The target was a CYTH domain-containing protein from Candidatus Saccharibacteria.

Target sequence: MSSESVKDIEVELRTYDVDGDALRATLRTLGAVSLGELVFKRAVLDVYPADPNKWIRVRSNGIETTLAVKQRGTATEMDGEIEERVESFETTLQLLASLGFEPRSVQESRSDIYTIDGTEVSIDTWPGLKELLEIEAKDTHASVGERTATIYKVAEKLGIPVEALTTESIEQRYMDTLGIDVKTTSLTFDTL

Starting minibinder sequence: GKTRLEQARELLEEMKREANPQTHLKAVIEEEKNSPALKRILNGEEEEEEDEEEERELEAILEVLEFHFGEDDPRVKRLKQLLEEAQQ

The predicted pose of the binder on its target:
């Protein structure tokens, strides 16, 4: 086991290719609280000179945007992050482009977010994919087993069988269904 | 000769090997195998101040196993039997 405990893992499960409108209706009938829809944008840029252990990230959730330089620790350098809130995703990318920094890729997605029974449930839209459902148990004081059971109970209320719940990443889904390597291809609604 | 704890851990390891890797099931089973509550109960030790939390955790893990393998899975049933016998 690595230095991380089992309780430290994120407990979230997905179901791909769902009928989002049917799920929205079910969530409303169950009394889930809507938190609204968020639009996510993310860009990763190389530093100059290039360094596989350091990168620039700009990301927005539609409410706030951040600019960061991230660094993965090596034998001679510590893990690190310098992050600042900025006003605009697009303007920040324009500023970086004027300085000679271009993103490897840009990713967009939308999430229609609800809370129910101690979970966050979202209906997500990614370019080129059908809508998908995510259920995340938010109580980090609970064990992995407890959080997993909570997700399964919510899924049952939504009519989602356990065998349809997966940890399969969005990255793997893009590769498997569209043959897209998300590290080298932008995921934007205008292009997919 | 195997103790109840050894039997439970063997059942959990068998179920872990069958677990769909695209779920949290392996992590849940590993948590249970290493649980102080499982060890204490199956060794017949007295409960401590955190009994209520430990019982909720054990019940949740059993529920996860039932969701995945079914209530009638012989390993799930045997694990429950071992726990019941130890608590008498």
């Amino acid at each position: 086991m690595s230095s991380e405990s089992v309780k430290d893992i994120e407990v979230e499960l997905r179901t791909y290719d769902v009928d989002g409108d049917a799920l929205r209706a079910t969530l409303r009938t169950l009394g889930a609280v809507s938190l609204g829809e968020l639009v996510f944008k993310r860009a990763v840029l190389d530093v100059y000179p290039a360094d596989p252990n350091k990168w620039i990230r700009v990301r927005s959730n539609g409410i706030e945007t951040t600019l960061a330089v991230k660094q993965r620790g090596t034998a001679t350098e510590m893990d690190g992050e310098i992050e600042e809130r900025v006003e605009s995703f697009e303007t920040t990318l324009q500023l970086l482009a004027s300085l000679g920094f271009e993103p490897r890729s840009v990713q967009e997605s939308r999430s229609d977010i609800y809370t129910i029974d101690g979970t966050e449930v979202s209906i997500d839209t990614w370019p080129g994919l059908k809508e998908l459902l995510e259920i995340e148990a938010k109580d980090t004081h609970a064990s992995v087993g407890e959080r997993t059971a909570t997700i399964y109970k919510v899924a049952e209320k939504l009519g989602i069988p356990v065998e349809a719940l997966t940890t399969e990443s969005i990255e793997q889904r893009y590769m498997d269904t569209l043959g897209i390597d998300v590290k080298t291809t932008s995921l934007t609604f205008d292009t997919l | 000769g195997k103790t109840r704890l050894e039997q439970a851990r063997e059942l959990l390891e068998e179920m872990k090997r069958e677990a769909n890797p695209q779920t949290h099931l392996k992590a849940v089973i590993e948590e249970e195998k290493n649980s102080p509550a499982l060890k204490r109960i199956l060794n017949g030790e007295e409960e401590e101040e955190e009994d209520e939390e430990e019982e909720r955790e054990l019940e949740a893990i059993l529920e996860v196993l039932e969701f995945h393998f079914g209530e009638d899975d012989p390993r799930v049933k045997r694990l429950k039997q071992l726990l019941e016998e130890a608590q008498q």

All structures and binding outcomes described here were predicted by computation, and none was measured.

The first candidate was A60I+I61V, in the binder's fourth helix, where A60 rested against target E146 and I61 grazed target G145. In silico, its affinity fell far below that of the starting design. No reliable binding pose emerged. Branched isoleucine may have been too bulky so close to the target helix, though its effect could not be separated from that of I61V.

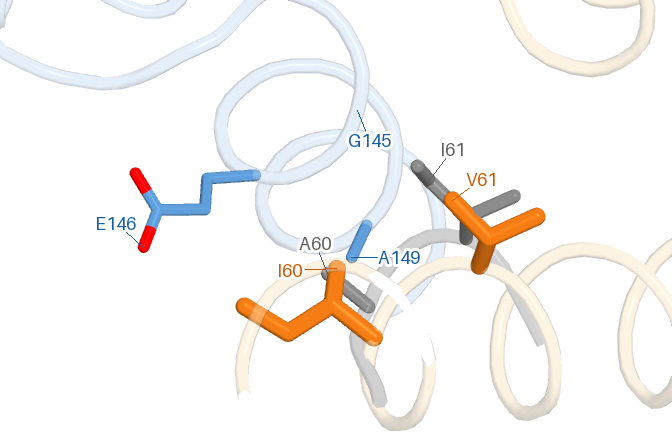
A60I+I61V beside target G145, E146 and A149, with old side chains in gray, new ones in orange and target residues in blue. Throughout, dashed lines are the polar contacts of just the one model drawn; some don't hold up in repeat predictions, and the text doesn't count them.

T23S+H24L altered a loop threonine that brushed target L165 and T167, and a second-helix histidine that lay against target V11, L13 and T167 while hydrogen-bonding to the E12 backbone. Introducing the pair brought a steep decline in predicted binding. The binder could not be placed with confidence. Leucine cannot make the histidine's hydrogen bond, but that loss alone need not explain so large a drop.

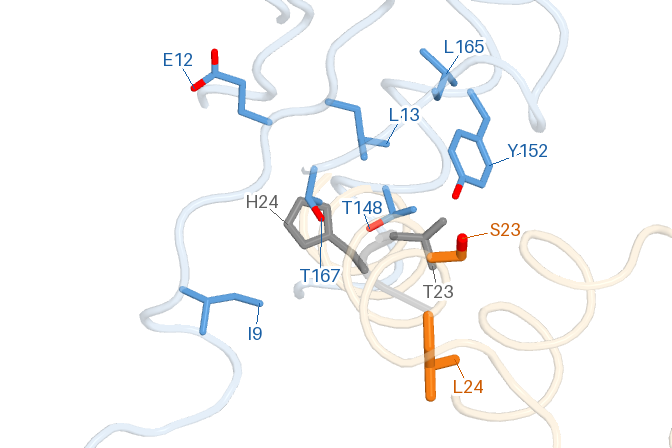
T23S+H24L laid onto the earlier pose, near target E12, L13, L165 and T167.

V28I+A60I enlarged binder V28, which sat against target V144, G145 and T148, and binder A60, next to target E146. The model said these swaps greatly weakened the interface. It found no convincing pose, perhaps because one or both sites lacked room for more carbon.

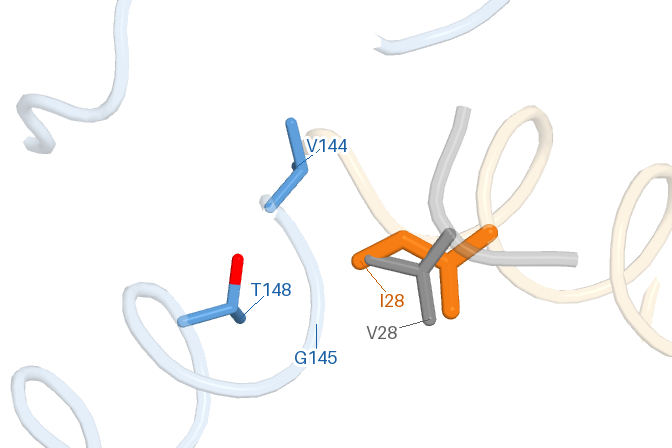
V28I with target V144, G145 and T148.

A60G+F67L removed the methyl group touching target E146 and the aromatic ring lying on target Y152, K153 and V162. Computed affinity declined relative to the starting design. G60 only skimmed the target, and L67 reached target A149, Y152 and K153 but not V162. The pose shifted: binder E63 met target A149, while binder Q22 lost its hydrogen bonds to target T167 and binder H24 left target V11. Trimming the fourth helix may have tilted the binder away from those distant contacts.

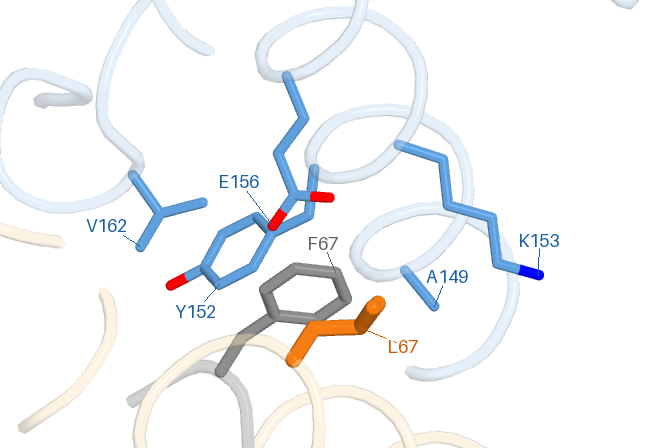
F67L among target A149, Y152, K153 and V162.

V28Y+F67W put large aromatics in place of the valine on target V144, G145 and T148 and the phenylalanine on target Y152, K153 and V162. The result was a large loss of predicted binding, with no dependable pose. Crowding was a plausible cause, particularly where a compact valine had met the target helix.

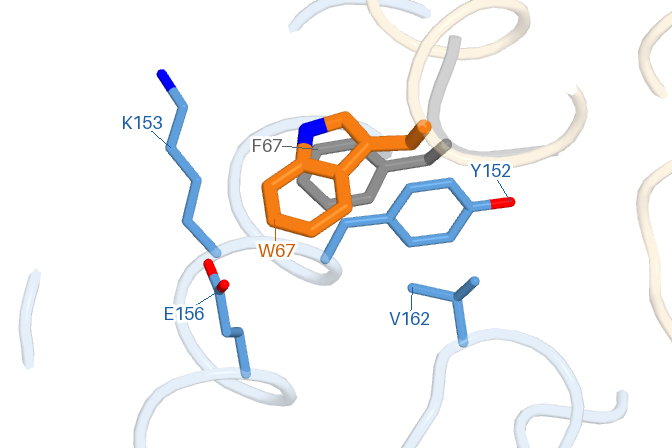
F67W beside target Y152, K153, E156 and V162.

A60L+I61T+E63R+F67K reworked the fourth helix, where A60 and I61 had faced target E146 and G145, E63 had formed a salt bridge with target K153, and F67 had covered the target's Y152 patch. According to the model, the interface became much weaker. No pose was trustworthy, but positive charges at 63 and 67 would be expected to repel target K153.

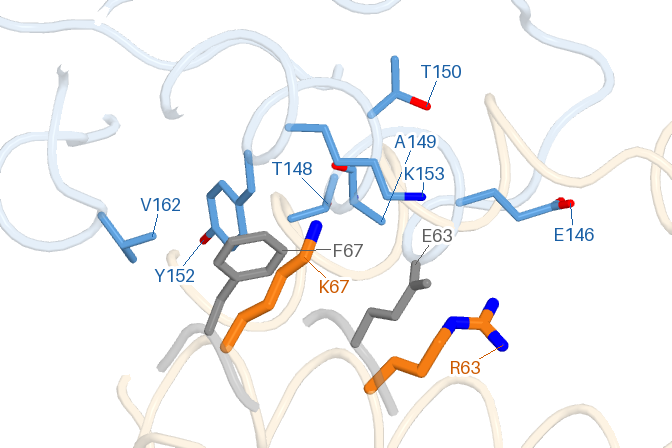
E63R and F67K laid onto the earlier pose, near target Y152, K153 and V162.

Q22N+E57R changed a loop glutamine that hydrogen-bonded through its backbone to target T167, and a glutamate that touched target S143 and sat close to the like-charged E146. In silico, affinity improved over the starting design, making this the best design so far. N22 kept the backbone bonds, and R57 still lay against target S143. Relief of repulsion with target E146 was the likeliest reason, although neither swap was tried alone.

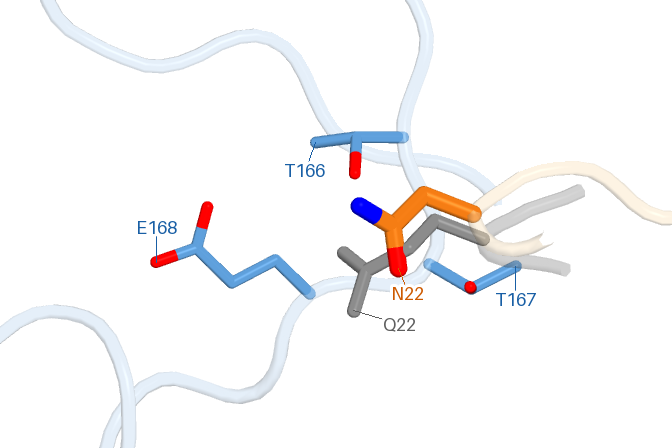
Q22N beside target T166, T167 and E168.

On that background came K2P+E63D. Binder K2 had no lasting contact with the target, while E63 paired with target K153. Introducing these swaps improved predicted binding, and both were carried forward. D63 preserved the salt bridge, P2 stayed out of the interface, and binder E31 gained a contact with target S143. The shorter acid may have had less freedom to lose on pairing, but the contacts did not clearly explain the gain.

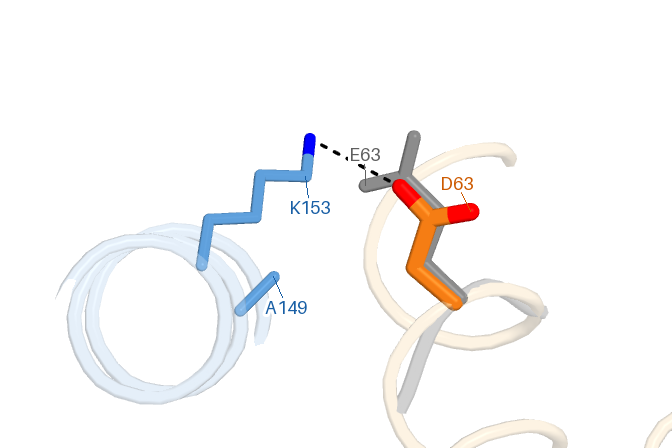
E63D with target A149 and K153.

In A27V+V28W+E31L+F67M, the old A27 had grazed target I9 and V144, and V28 and F67 had rested along the target helix. Binder E31 had touched target V6, S143 and V144 and hydrogen-bonded to the backbone of V144 and G145. The modelled interface was far weaker than in the best design so far. The binder moved to another surface, with V27 and L31 on target I63, W28 on target L35, L38 and I113, and M67 on target G118, K138 and D139. Added bulk and lost hydrogen bonds probably made the original site untenable.

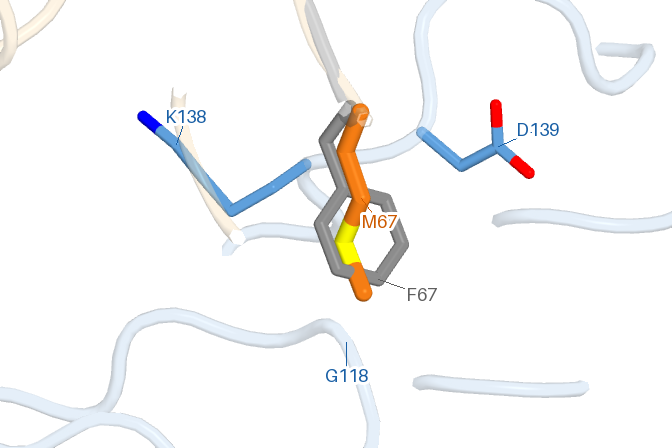
F67M with target G118, K138 and D139, the old binder laid onto the new pose.

N22D+V28I+E31S+H68G altered the loop residue bonded to target T167, the pair facing target V144 and G145, and a histidine that hydrogen-bonded to target Y152 and touched V162. Computed affinity dropped far below the best design so far, and no clear pose remained. Serine may have been too short to replace the glutamate, and glycine offered no side chain to target Y152, but the individual effects were unresolved.

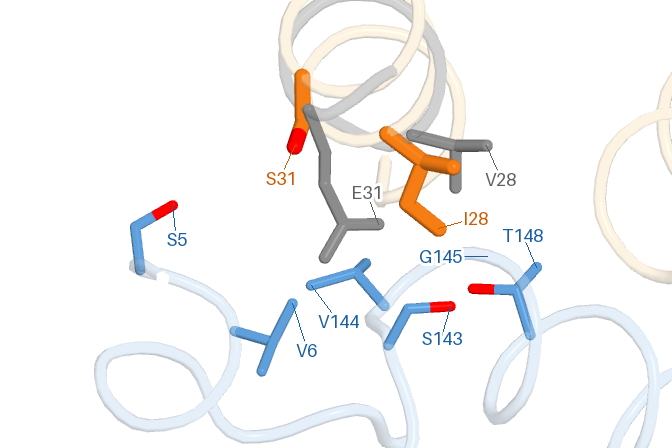
V28I and E31S laid onto the earlier pose, near target V6, S143, V144 and G145.

H24I+E31Y+R57H+V64L replaced the side chains bonded to the target backbone at E12 and at V144 and G145, the arginine on target S143, and a valine seated against target T148, A149 and Y152. Together these swaps gave a sharp decline in predicted binding. The placement of the binder was uncertain. Lost hydrogen bonds or crowding at position 64 could each have contributed.

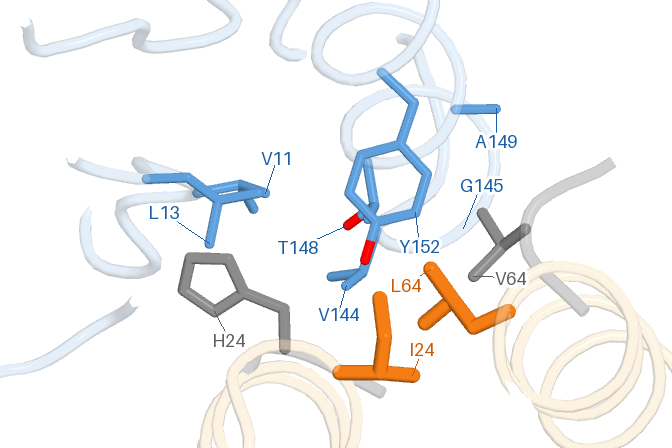
H24I and V64L with target V11, L13, T148, A149 and Y152.

In L25V+L38F+A60G+I61L, only the old A60 had made steady contact, with target E146. The model said the swaps strengthened the interface, and this candidate became the best design so far. G60 lightly touched target G145, E146 and A149, V25 brushed target Y152, and F38 and L61 made no persistent contact. Binder V64 gained target G145, whereas binder V28 lost target T148 and binder E31 lost both target S143 and its bond to V144. Glycine may have let the helices settle closer, but it had also appeared in the weaker A60G+F67L, so repacking within the binder might have mattered as much.

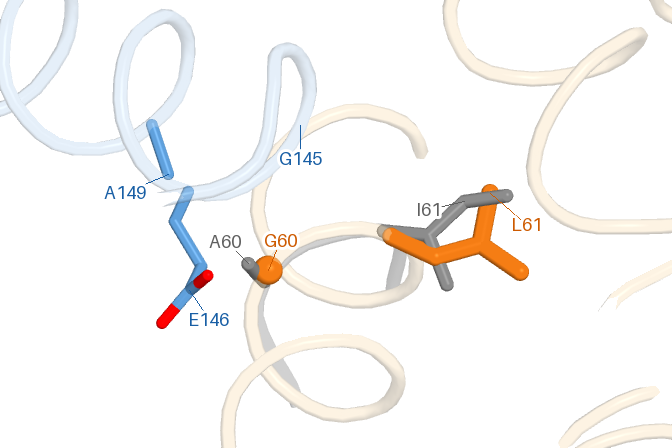
A60G and I61L opposite target G145, E146 and A149.

N22T+R57A+D63A+F67K changed the residues that met target T167, S143, K153 and the Y152 patch, respectively. In silico, affinity fell steeply relative to the best design so far, without a credible pose. Removing the acidic partner of target K153 while placing a lysine nearby probably turned attraction into repulsion.

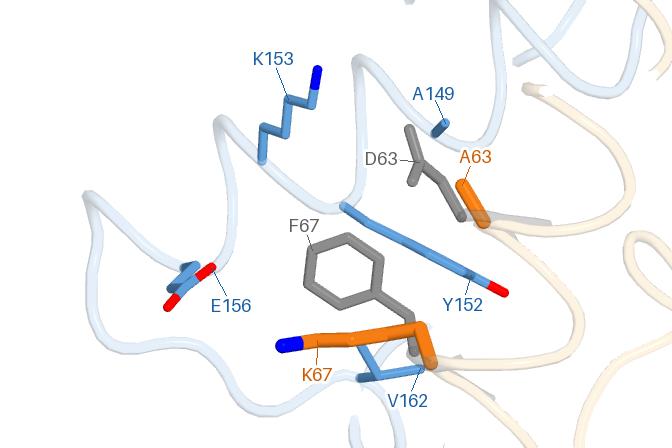
D63A and F67K near target Y152, K153, E156 and V162.

H24A+V28F+E53A+F67L replaced the histidine on the target's V11 to L13 strand, the valine on target V144 and G145, a glutamate outside the interface, and the ring on target Y152, K153 and V162. Introducing them greatly reduced predicted binding. No pose could be assigned with confidence. The binder had plausibly lost packing at 24 and 67 while gaining too much bulk at 28.

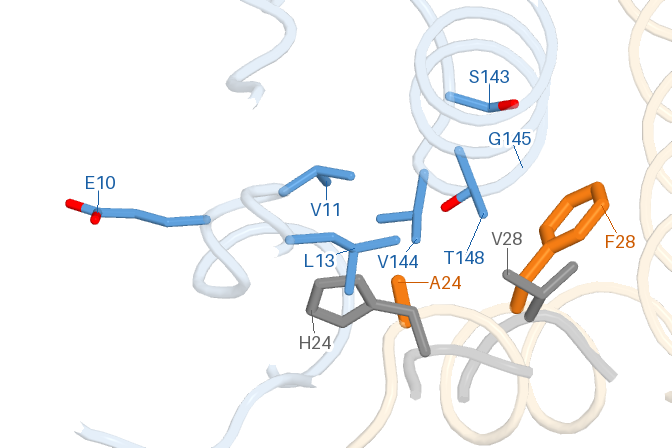
H24A and V28F with target V11, L13, V144 and G145.

H24L+E32D changed the histidine bonded to target E12 and a glutamate that just reached target S143. The model indicated a weaker interface than in the best design so far. L24 still lay against target V11, L13 and T167 but made no hydrogen bond, and D32 had no steady contact. Either loss could have contributed.

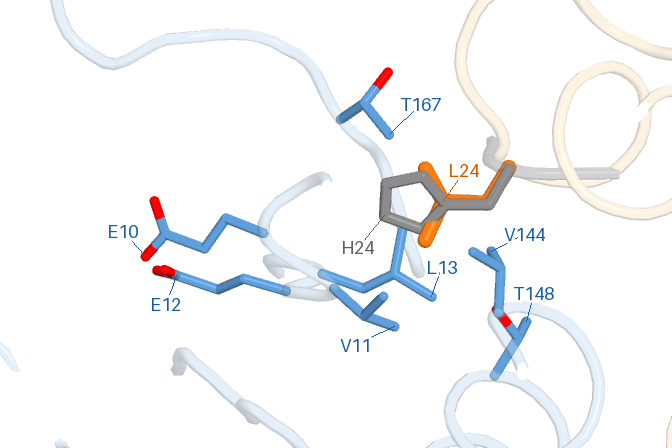
H24L against target V11, E12, L13 and T167.

H24L+E66K paired the same histidine swap with a change at binder E66, which had no regular contact with the target. Computed affinity was on par with the best design so far, and the swaps were not adopted. L24 again kept the packing without the hydrogen bond, while binder E31 regained its contact and backbone bond with target V144, possibly in compensation. Leucine could therefore serve at 24 in some settings, which suggested that the earlier H24L declines depended partly on the accompanying swaps or background.

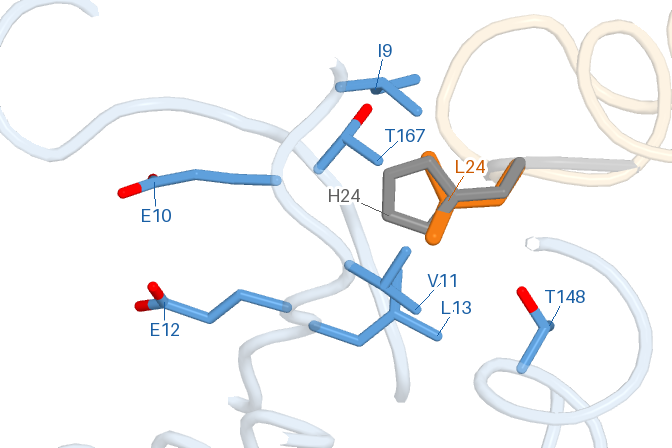
H24L with target I9, V11, E12, L13 and T167.

N22K+H24F+E59Q+F67M altered the loop residue bonded to target T167, the histidine on the target strand, a glutamate with no stable contact, and the ring on the target's Y152 patch. These swaps brought a large decline in predicted binding and left no reliable pose. Phenylalanine may have fitted poorly at 24, and flexible methionine may have been a poor substitute for a flat ring at 67.

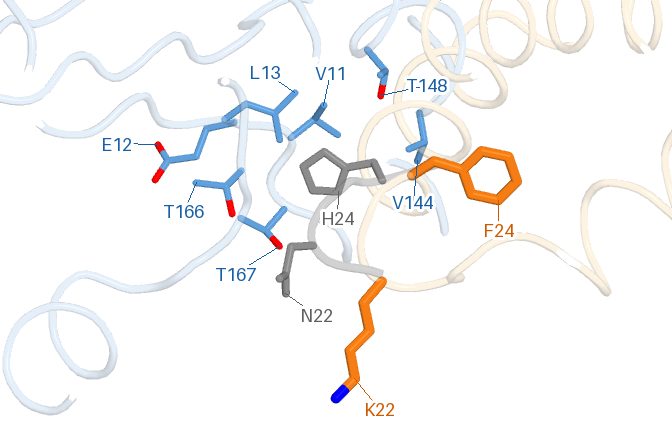
N22K and H24F laid onto the earlier pose, near target V11, E12, L13 and T167.

The best design overall carried K2P+Q22N+L25V+L38F+E57R+A60G+I61L+E63D. Its predicted binding was far better than that of the starting design, and its interface was modelled with confidence.

Final minibinder sequence: GPTRLEQARELLEEMKREANPNTHVKAVIEEEKNSPAFKRILNGEEEEEEDEEEERRLEGLLDVLEFHFGEDDPRVKRLKQLLEEAQQ

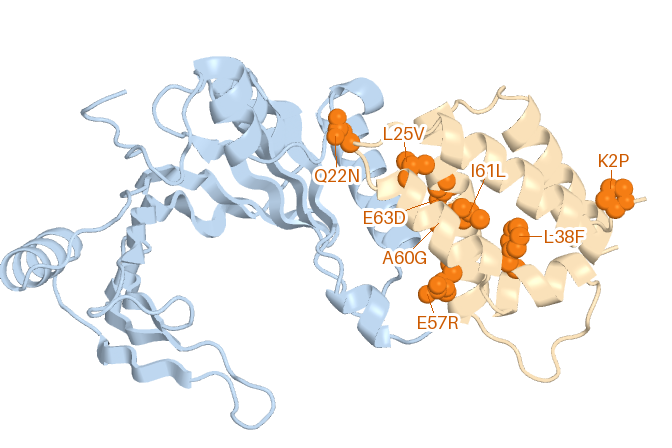
The whole final complex, with the target in pale blue, the binder in pale orange and side chains that differ from the start as orange spheres.

The predictions favored a binder that lay close along the target helix beginning at V144. Compact side chains suited this face: binder V28 on target V144 and G145, binder V64 on target G145, T148, A149 and Y152, and glycine or alanine at 60. On one flank, binder F67 covered target Y152, K153 and V162. On the other, binder N22 bonded through its backbone to target T167, and binder H24 combined packing on target V11, L13 and T167 with a hydrogen bond to E12. Leucine at 24 at best broke even. The favored charges complemented the target's, with an acid at binder 63 for target K153, binder R56 in a salt bridge with target E146, and arginine rather than glutamate at neighboring 57.

The predictions disfavored every candidate that enlarged binder position 28 or 64, went beyond alanine at 60, replaced F67 or E31, or removed the acid at 63. Because these swaps always came with others, they marked changes to avoid without establishing the cost of any one alone.